# Reading a nanobody interface, one candidate at a time

## The starting design and how it sits

Our target is an EthD family reductase from Bacteroidota, and our binder is a nanobody. Everything I show, structures and outcomes alike, comes out of a structure prediction model; no experiment has tested any of it.

The target sequence: MIKVTILYPNGEGKTFDMDYYATKHIPMVKRLFGDDMKGATIDKGVAGGAPGAPVPYLAIGTLYFENIAAFQNGMKTYAQEIRADIPKFTNITPVVQISEVVE

The starting nanobody: EVQLVESGGGLVQAGGSLRLSCAASGFTLSGIVVTWYRQAPGKEREWVAAISGSGRTYYADSVKGRFTISRDNSKNTVYLQMNSLKPEDTAVYYCNVRLFPEWFDGTDYWGQGTQVTVSS

Structure prediction before any mutation:
Amino acid sequence: MIKVTILYPNGEGKTFDMDYYATKHIPMVKRLFGDDMKGATIDKGVAGGAPGAPVPYLAIGTLYFENIAAFQNGMKTYAQEIRADIPKFTNITPVVQISEVVE
Amino acid sequence: EVQLVESGGGLVQAGGSLRLSCAASGFTLSGIVVTWYRQAPGKEREWVAAISGSGRTYYADSVKGRFTISRDNSKNTVYLQMNSLKPEDTAVYYCNVRLFPEWFDGTDYWGQGTQVTVSS
């Protein structure tokens, strides 16, 4: 099981349209990958790890794939369409990490 | 070619108003996030306001209630209406878009800026 984590860092002047992300962007990504995507979650930042600390990320998207090939093959075809949609909901450059699910 | 051009700056007395324009050529502003920044001499560039593709607006605390960002898709233009101007609003104002033409590493596009000078 492969997990793709898309983190949207907080910062001055950074904006994130969660309604678009949850109702337009992620559904589009799900449609593009079809059955190759095994799941997705969307998280809104609530708090940092210390009292009073600002959230480090305004939003986190998580995508699940059976293996890295399922993700990489889909990205070869759909990456440009996915990238073109990002400016519609944020001015944040995401941090992307691909991980193996151990547990 | 992606280009942004700011206009509408000038000299105004404190308490006055100006409307800035950010016009795009080579791409469509419709549906994307557009952001205004400003930079005073000797200071870092600071964020001012943003408008999302859906029309949701965001403002820095220093301008909230005085500035209004808006969009006219028929003119491929975003506006910043600045009311109740103060000397501390004196700066070069820039509009910005961030696009992702290659990978998921954002590319910023800036205009050349328009000078706003507020006299006391």

Residues are numbered sequentially along each chain. The binder's CDR3 lies across a target helix. F100 packs on the target's R83, I86, P87, T93 and P94, and F104 packs on M75, I82, R83 and I86. The backbones of F100, P101 and E102 hydrogen-bond to R83. Nearby, R98 hydrogen-bonds to T93 and to the backbone of N91, although its positive charge sits close to the target's K14. From CDR1, I32 and V33 pack around P87, T90 and N91. From CDR2, S54 hydrogen-bonds to D17 and Y58 packs on T15.

So we have a greasy helix face, a polar loop, and a charged corner at K14 and D17. What does each one ask for?

## CDR3 against the helix

The first candidate carries G31R, F100L, E102D and F104E. The consequence for complex formation with the target is a predicted loss, and a large one. The model settles on no trustworthy placement, so there are no new contacts to read. In the working design, F104 sits among the target's M75, I82 and I86; an acidic glutamate probably suits those nonpolar neighbours poorly. With four mutations together, that stays a suspicion. The working design is unchanged.

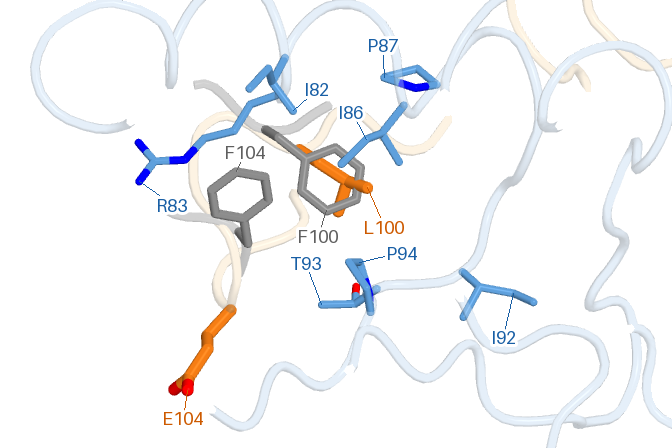
F100L and F104E in close-up, old side chains gray, new ones orange, and target residues including I82, R83, I86 and P87 blue. These views use one predicted model apiece and draw its polar contacts as dashes; the description keeps to bonds found in a majority of the models.

Now Y58L, R98K and F100L. Introduced into the working design, they are predicted to produce a large loss in binding to the target. Again the pose is unreliable. Leucine at 100 is smaller than phenylalanine and not aromatic, so it may cover less of the target's I86, P87 and P94. R98K keeps the positive charge, and nothing here separates the three. We keep what we had.

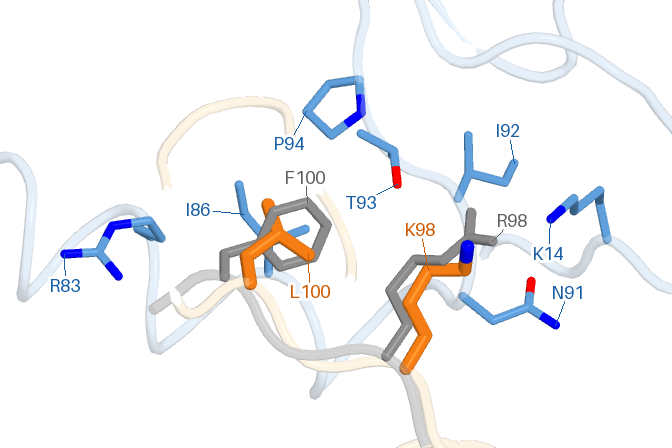
F100L and R98K in close-up, with target residues including K14, R83, N91 and T93.

Next, F100Y with F104W. This candidate is likely a looser binder than the working design, by the model's reckoning. Yet both new side chains keep the old packing, and Y100 even adds a hydrogen bond to the backbone of the target's I92. Elsewhere, R98 loses its bond to the backbone of N91, and G106 loses its backbone bond to T93. Those losses may outweigh the gain. The mutations are not carried forward.

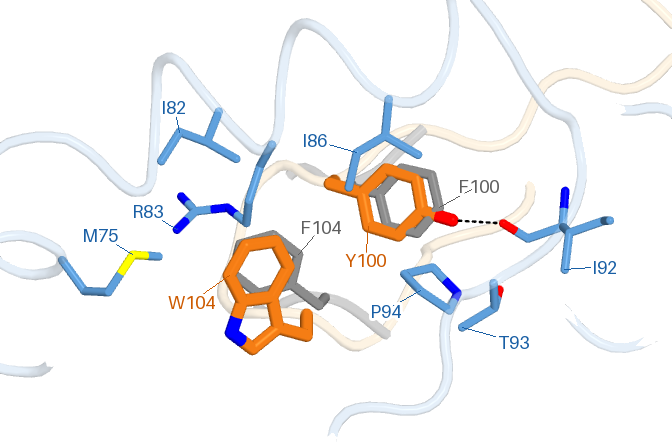
F100Y and F104W in close-up, with target residues including M75, R83, I86 and I92.

Here is F104W again, this time with D105E. Computed for this pair: essentially unaltered binding to the target. W104 now packs on the target's V96 instead of the M75, I82, R83 and I86 group, while residue 105 stays at the edge of T93, acidic before and after. Perhaps one nonpolar contact compensates for the others. With no gain to bank, F104 and D105 stay.

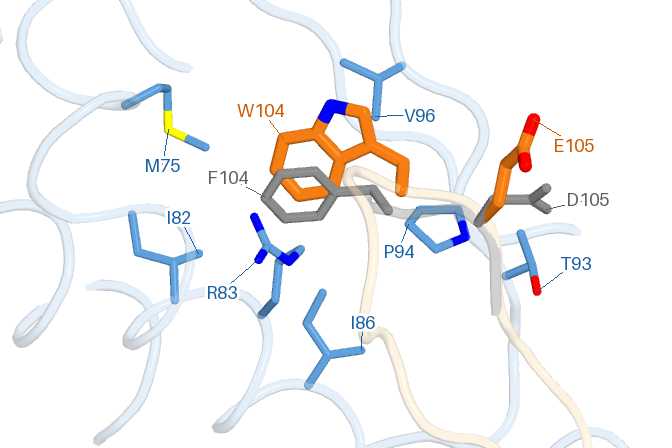
F104W and D105E in close-up, with target residues including M75, I86, T93 and V96.

Then S54Y with F104H. The predicted verdict is destabilizing for binding. Y54 gives up the hydrogen bond to the target's D17 and packs on Y20. H104 leaves the helix pocket and only grazes T93 and P94, while the neighbouring W103 picks up F71, M75 and R83. Histidine is smaller and more polar than phenylalanine, which may explain its poor hold on the pocket, though S54Y could share the blame. The working design stands.

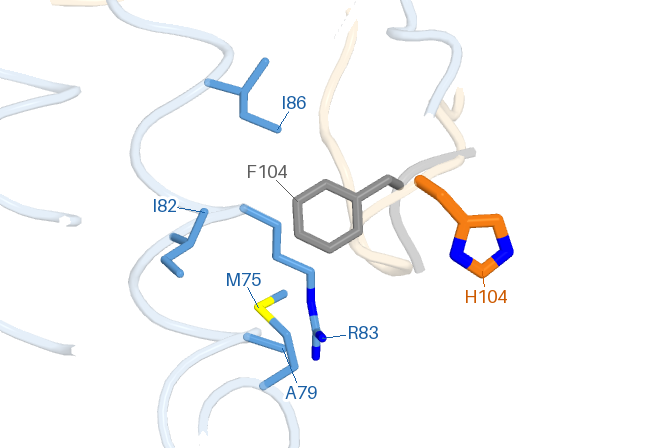
F104H in close-up, with target residues M75, A79, I82, R83 and I86.

## From the K14 loop across to T93

This candidate combines Y58R, L99F and G106Q. For complex formation with the target, the predicted consequence is a loss. R58 still packs on the target's T15 and gains a hydrogen bond to the backbone of K14. F99 keeps the contact with P87, and Q106 replaces a backbone bond to T93 with a side-chain one. But R98 loses its bond to T93, F100 its packing on R83, and F104 its packing on M75. Bringing another positive charge up to K14 may also hurt. None of the three is kept.

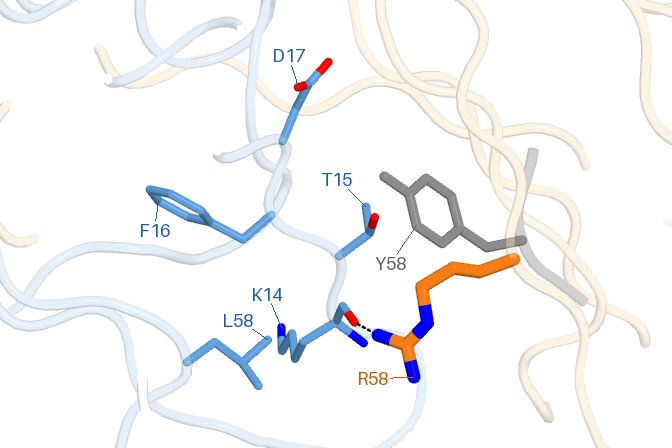
Y58R in close-up, with target residues including K14, T15 and D17.

Now R98K, W103T and F104Y. Introduced into the working design, they are predicted to produce a gain in binding to the target. K98 keeps the hydrogen bond to the target's T93 and packs on N91 and I92, but drops the bond to the backbone of N91. Y104 still packs on M75, R83 and I86, losing I82. T103, like the tryptophan before it, only brushes R83. The backbone bond to T93 passes from G106 to D105. These contacts are mostly exchanges and don't explain the gain. All three mutations enter the working design.

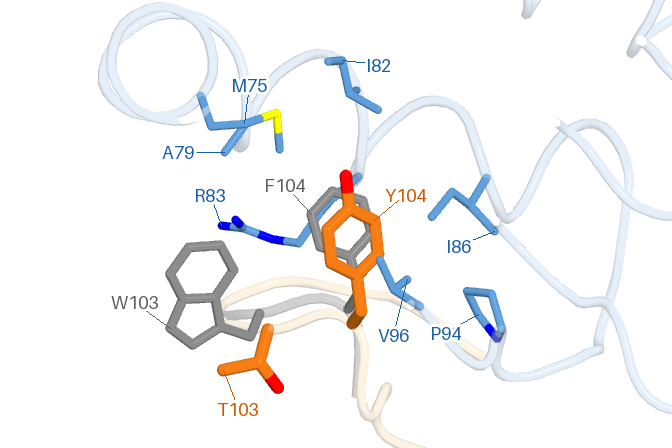
F104Y and W103T in close-up, with target residues including M75, I82, R83 and I86.

On to T35L with Y58H. This one is likely a looser binder than the new working design, as predicted. T35 had a hydrogen bond to the target's N91; L35 can only pack on N91 and G13. A nonpolar side chain next to a polar asparagine is a plausible cost. H58 still packs on T15, so its part is harder to judge. T35 and Y58 remain.

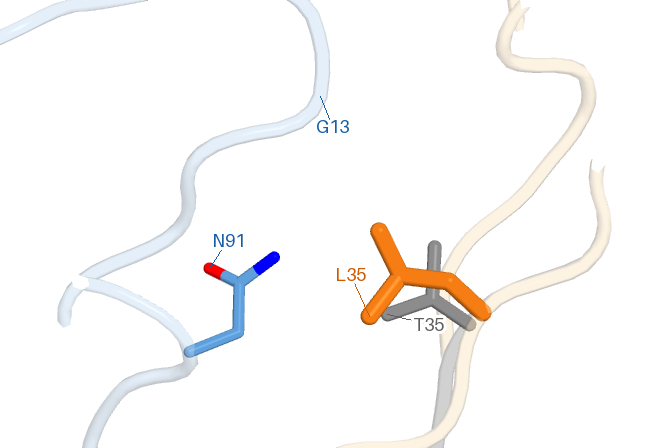
T35L in close-up, with target residues G13 and N91.

## The charged corner and the helix pocket

S52D comes with Y104W. Computed for the pair: tighter binding to the target. W104 packs on the target's M75, A79, I82, R83 and I86, a broader set than tyrosine reached, and its larger nonpolar surface is a reasonable explanation. D52 is the surprise, since it puts a negative charge near the target's D17. S54 loses its hydrogen bond to D17, while the binder's R56 forms a salt bridge with it. We can't divide the credit, but both mutations are carried forward.

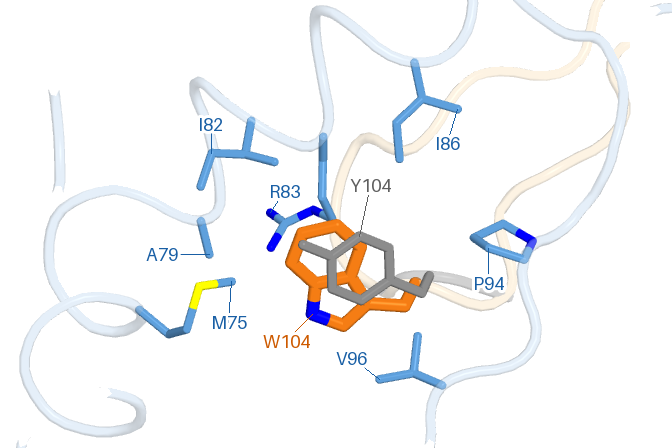
Y104W in close-up, with target residues including M75, A79, I82 and I86.

Next, D52T, K98V and W104Y together. The predicted verdict is strongly destabilizing for binding. V98 keeps only N91 on the target, losing its packing on I92 and T93 and its hydrogen bond to T93. Valine has no polar group in its side chain to replace that bond, a likely part of the problem. Y104 packs on just M75 and I86. S54 recovers its bond to D17, evidently not enough. D52, K98 and W104 stay.

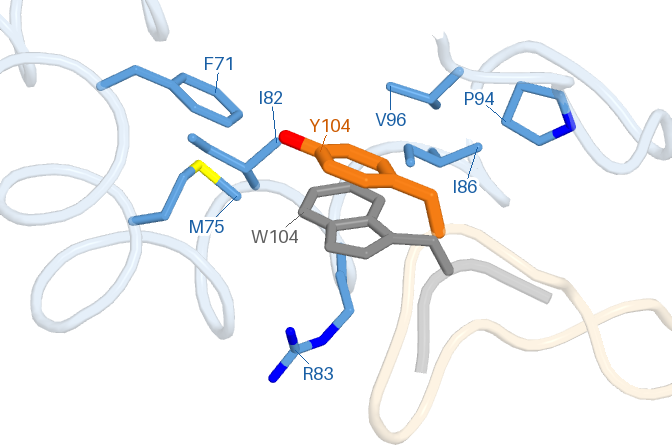
W104Y in close-up, with target residues including F71, M75, I82 and I86.

Here four mutations arrive at once: A50P, G53K, S54T and T103S. The consequence for complex formation with the target is a predicted gain. K53 packs on the target's Y20 and K88, a reach that glycine, with no side chain, never had; that may help, even with two lysines close together. Y58 shifts from T15 to G13, adding a hydrogen bond to its backbone, and V33 now packs on T15. P50, T54 and S103 make only slight contacts. No single mutation can claim the gain, and all four join the working design.

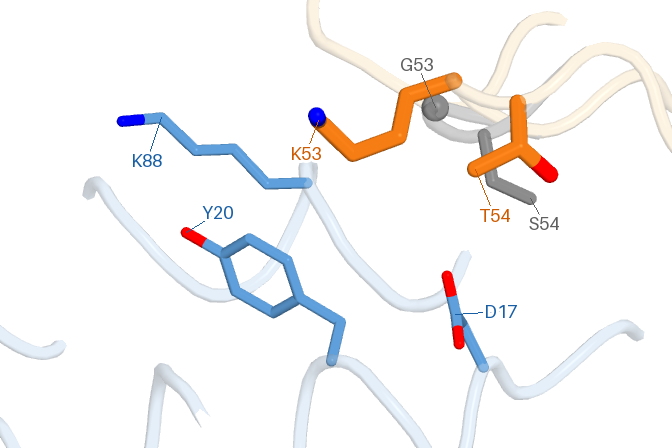
G53K and S54T in close-up, with target residues D17, Y20 and K88.

## Positions 100, 103 and 104 revisited

Consider P50A with S103W. Introduced into the working design, they are predicted to produce a large loss in binding to the target. The model finds no dependable pose. Both residues are reversions to the starting sequence, so neither is unacceptable in every setting, and the contacts don't tell us why they fail together here. P50 and S103 stay.

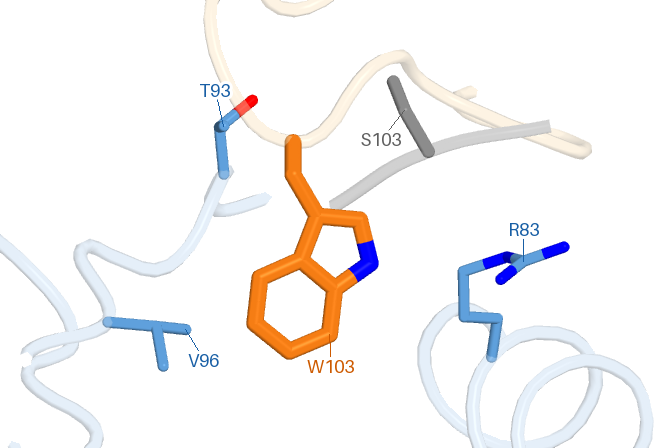
S103W laid onto the earlier design's pose, with target residues R83, T93 and V96.

Now G31N with F100K. This candidate is likely a much looser binder than the working design, according to the prediction. N31 packs on the target's K88, and the binder's K53 gains a salt bridge with D17. But K100 packs only on R83, without the backbone hydrogen bond that F100 made there. L99 loses P87, and W104 trades I86 for F71. A positive lysine facing the positive R83 is a poor stand-in for an aromatic ring, which probably contributes. F100 and G31 are retained.

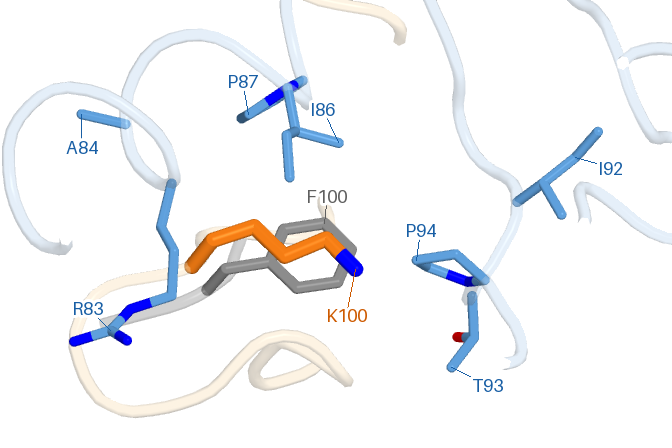
F100K in close-up, with target residues including R83, I86, P87 and P94.

D52K and W104D follow. Computed for the two: much weaker binding to the target. There is no reliable pose to inspect. W104 had been packing on the target's M75, I82, R83 and I86, and a small, charged aspartate probably cannot replace that nonpolar cover. D52K brings a positive charge towards D17, which sounds attractive, but its effect can't be isolated. The working design does not move.

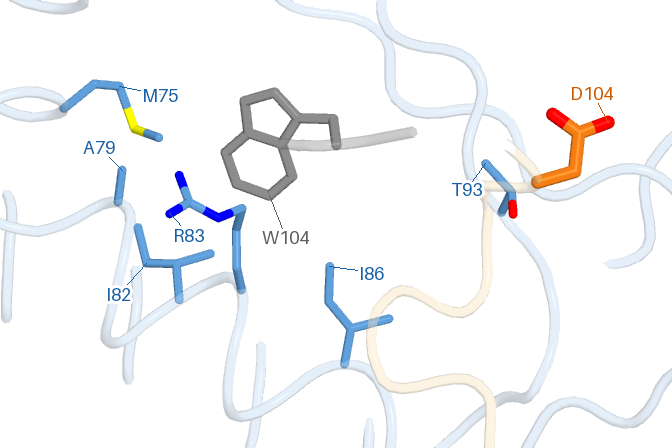
W104D laid onto the earlier design's pose, with target residues including M75, I82, R83 and I86.

A four-part candidate: P50A, S103W, W104F and D105S. The predicted verdict is strongly destabilizing for binding. Once more the placement is uncertain. F104 served in the starting design, so phenylalanine alone is an unconvincing culprit. D105 bonds to the target's T93 through its backbone, which serine also has. The contacts leave this loss unexplained, and nothing is adopted.

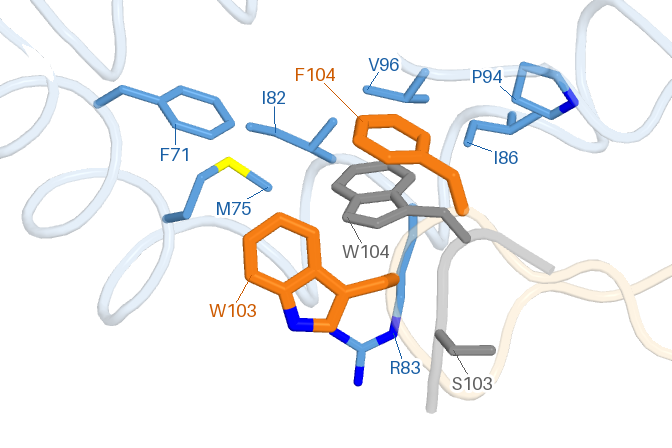
W104F and S103W in close-up, with target residues including F71, M75, I82 and I86.

## K98, V33 and their neighbours

Take K98L with E102P. For complex formation with the target, the predicted consequence is a large loss. No firm pose emerges. K98 had packed on the target's N91 and T93 and hydrogen-bonded to T93; leucine's nonpolar side chain cannot make that bond, a likely cost. E102 was only at the fringe of R83, and the effect of proline there is unresolved. K98 and E102 stay.

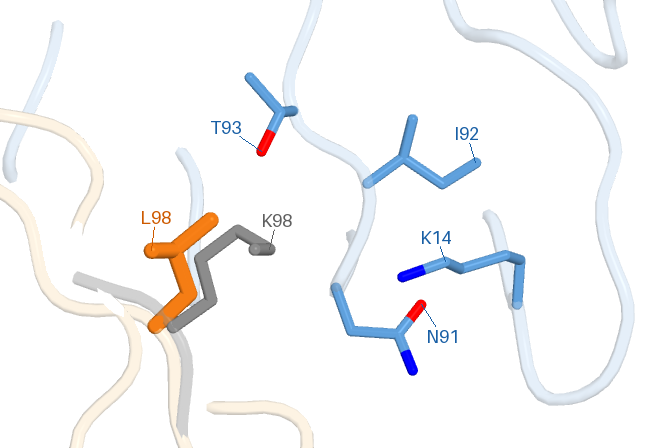
K98L laid onto the earlier design's pose, with target residues K14, N91, I92 and T93.

Then V33A, S103I and D105N. Introduced into the working design, they are predicted to produce a large loss in binding to the target. The pose is again unreliable. V33 packs on the target's T15, T90 and N91, and alanine's smaller side chain would probably cover less of them. The other two mutations may matter as well. The working design is kept.

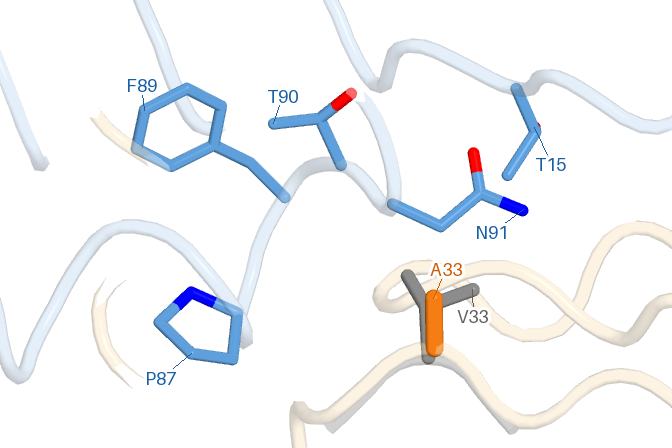
V33A laid onto the earlier design's pose, with target residues including T15, P87, T90 and N91.

And K98P, S103W and W104F. This candidate is likely a much looser binder than the working design, again by prediction. No credible pose appears. Proline at 98 loses lysine's charge and its side-chain hydrogen bond to the target's T93, which plausibly hurts; the shares of the other two are unknown. The working design remains as it was.

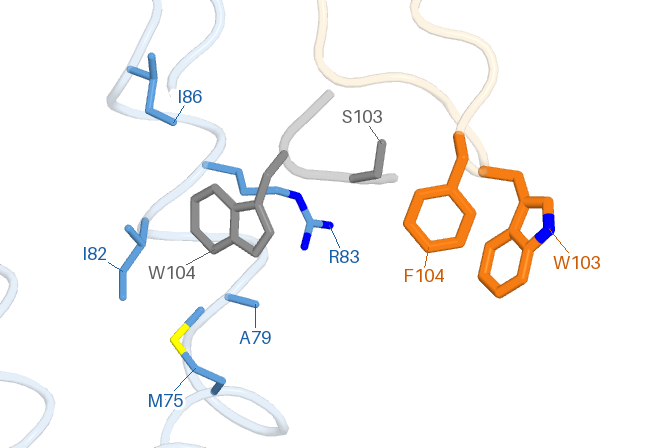
W104F and S103W laid onto the earlier design's pose, with target residues including M75, I82, R83 and I86.

## What this target wants from a binder

That leaves the design carrying A50P, S52D, G53K, S54T, R98K, W103S and F104W as the overall best, predicted to bind far better than the start.

Its sequence: EVQLVESGGGLVQAGGSLRLSCAASGFTLSGIVVTWYRQAPGKEREWVAPIDKTGRTYYADSVKGRFTISRDNSKNTVYLQMNSLKPEDTAVYYCNVKLFPESWDGTDYWGQGTQVTVSS

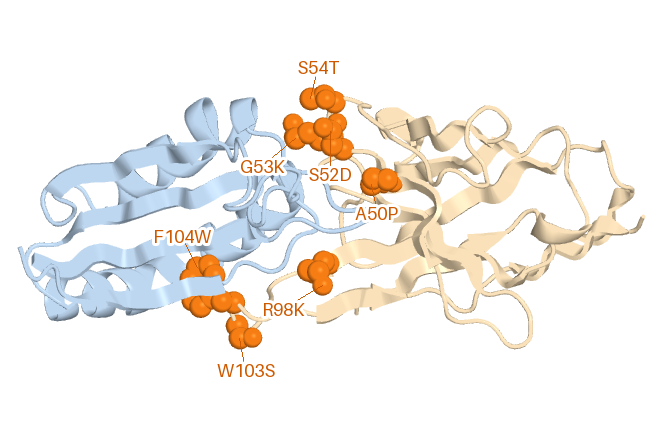
The whole final complex, target pale blue and binder pale orange, with side chains that differ from the start as orange spheres.

What do the predictions favor? At 104, a large aromatic against the target's M75, I82, R83 and I86. Phenylalanine, tyrosine and tryptophan all served in working designs; candidates with histidine, glutamate or aspartate there lost ground. At 100, keep phenylalanine: leucine, tyrosine and lysine appeared only in losing combinations.

At 98, the favored side chain is long and positive, able to hydrogen-bond to the target's T93 despite K14 nearby. Arginine and lysine both served; valine, leucine and proline came with large losses. Around the target's G13, T15 and N91, the evidence leans towards keeping V33, T35 and Y58, though each was tested only in company.

At the D17 corner, R56 supplies a salt bridge, and D52 is accepted despite its like charge. K53 adds reach to Y20 and K88. At 103, small residues accompany the gains, while returning tryptophan to the improved design coincided with large losses, for reasons the contacts don't show.

Above all, avoid acids in the helix pocket and nonpolar replacements at 98. Because every candidate combined mutations, treat these as strong hints, best tested one mutation at a time.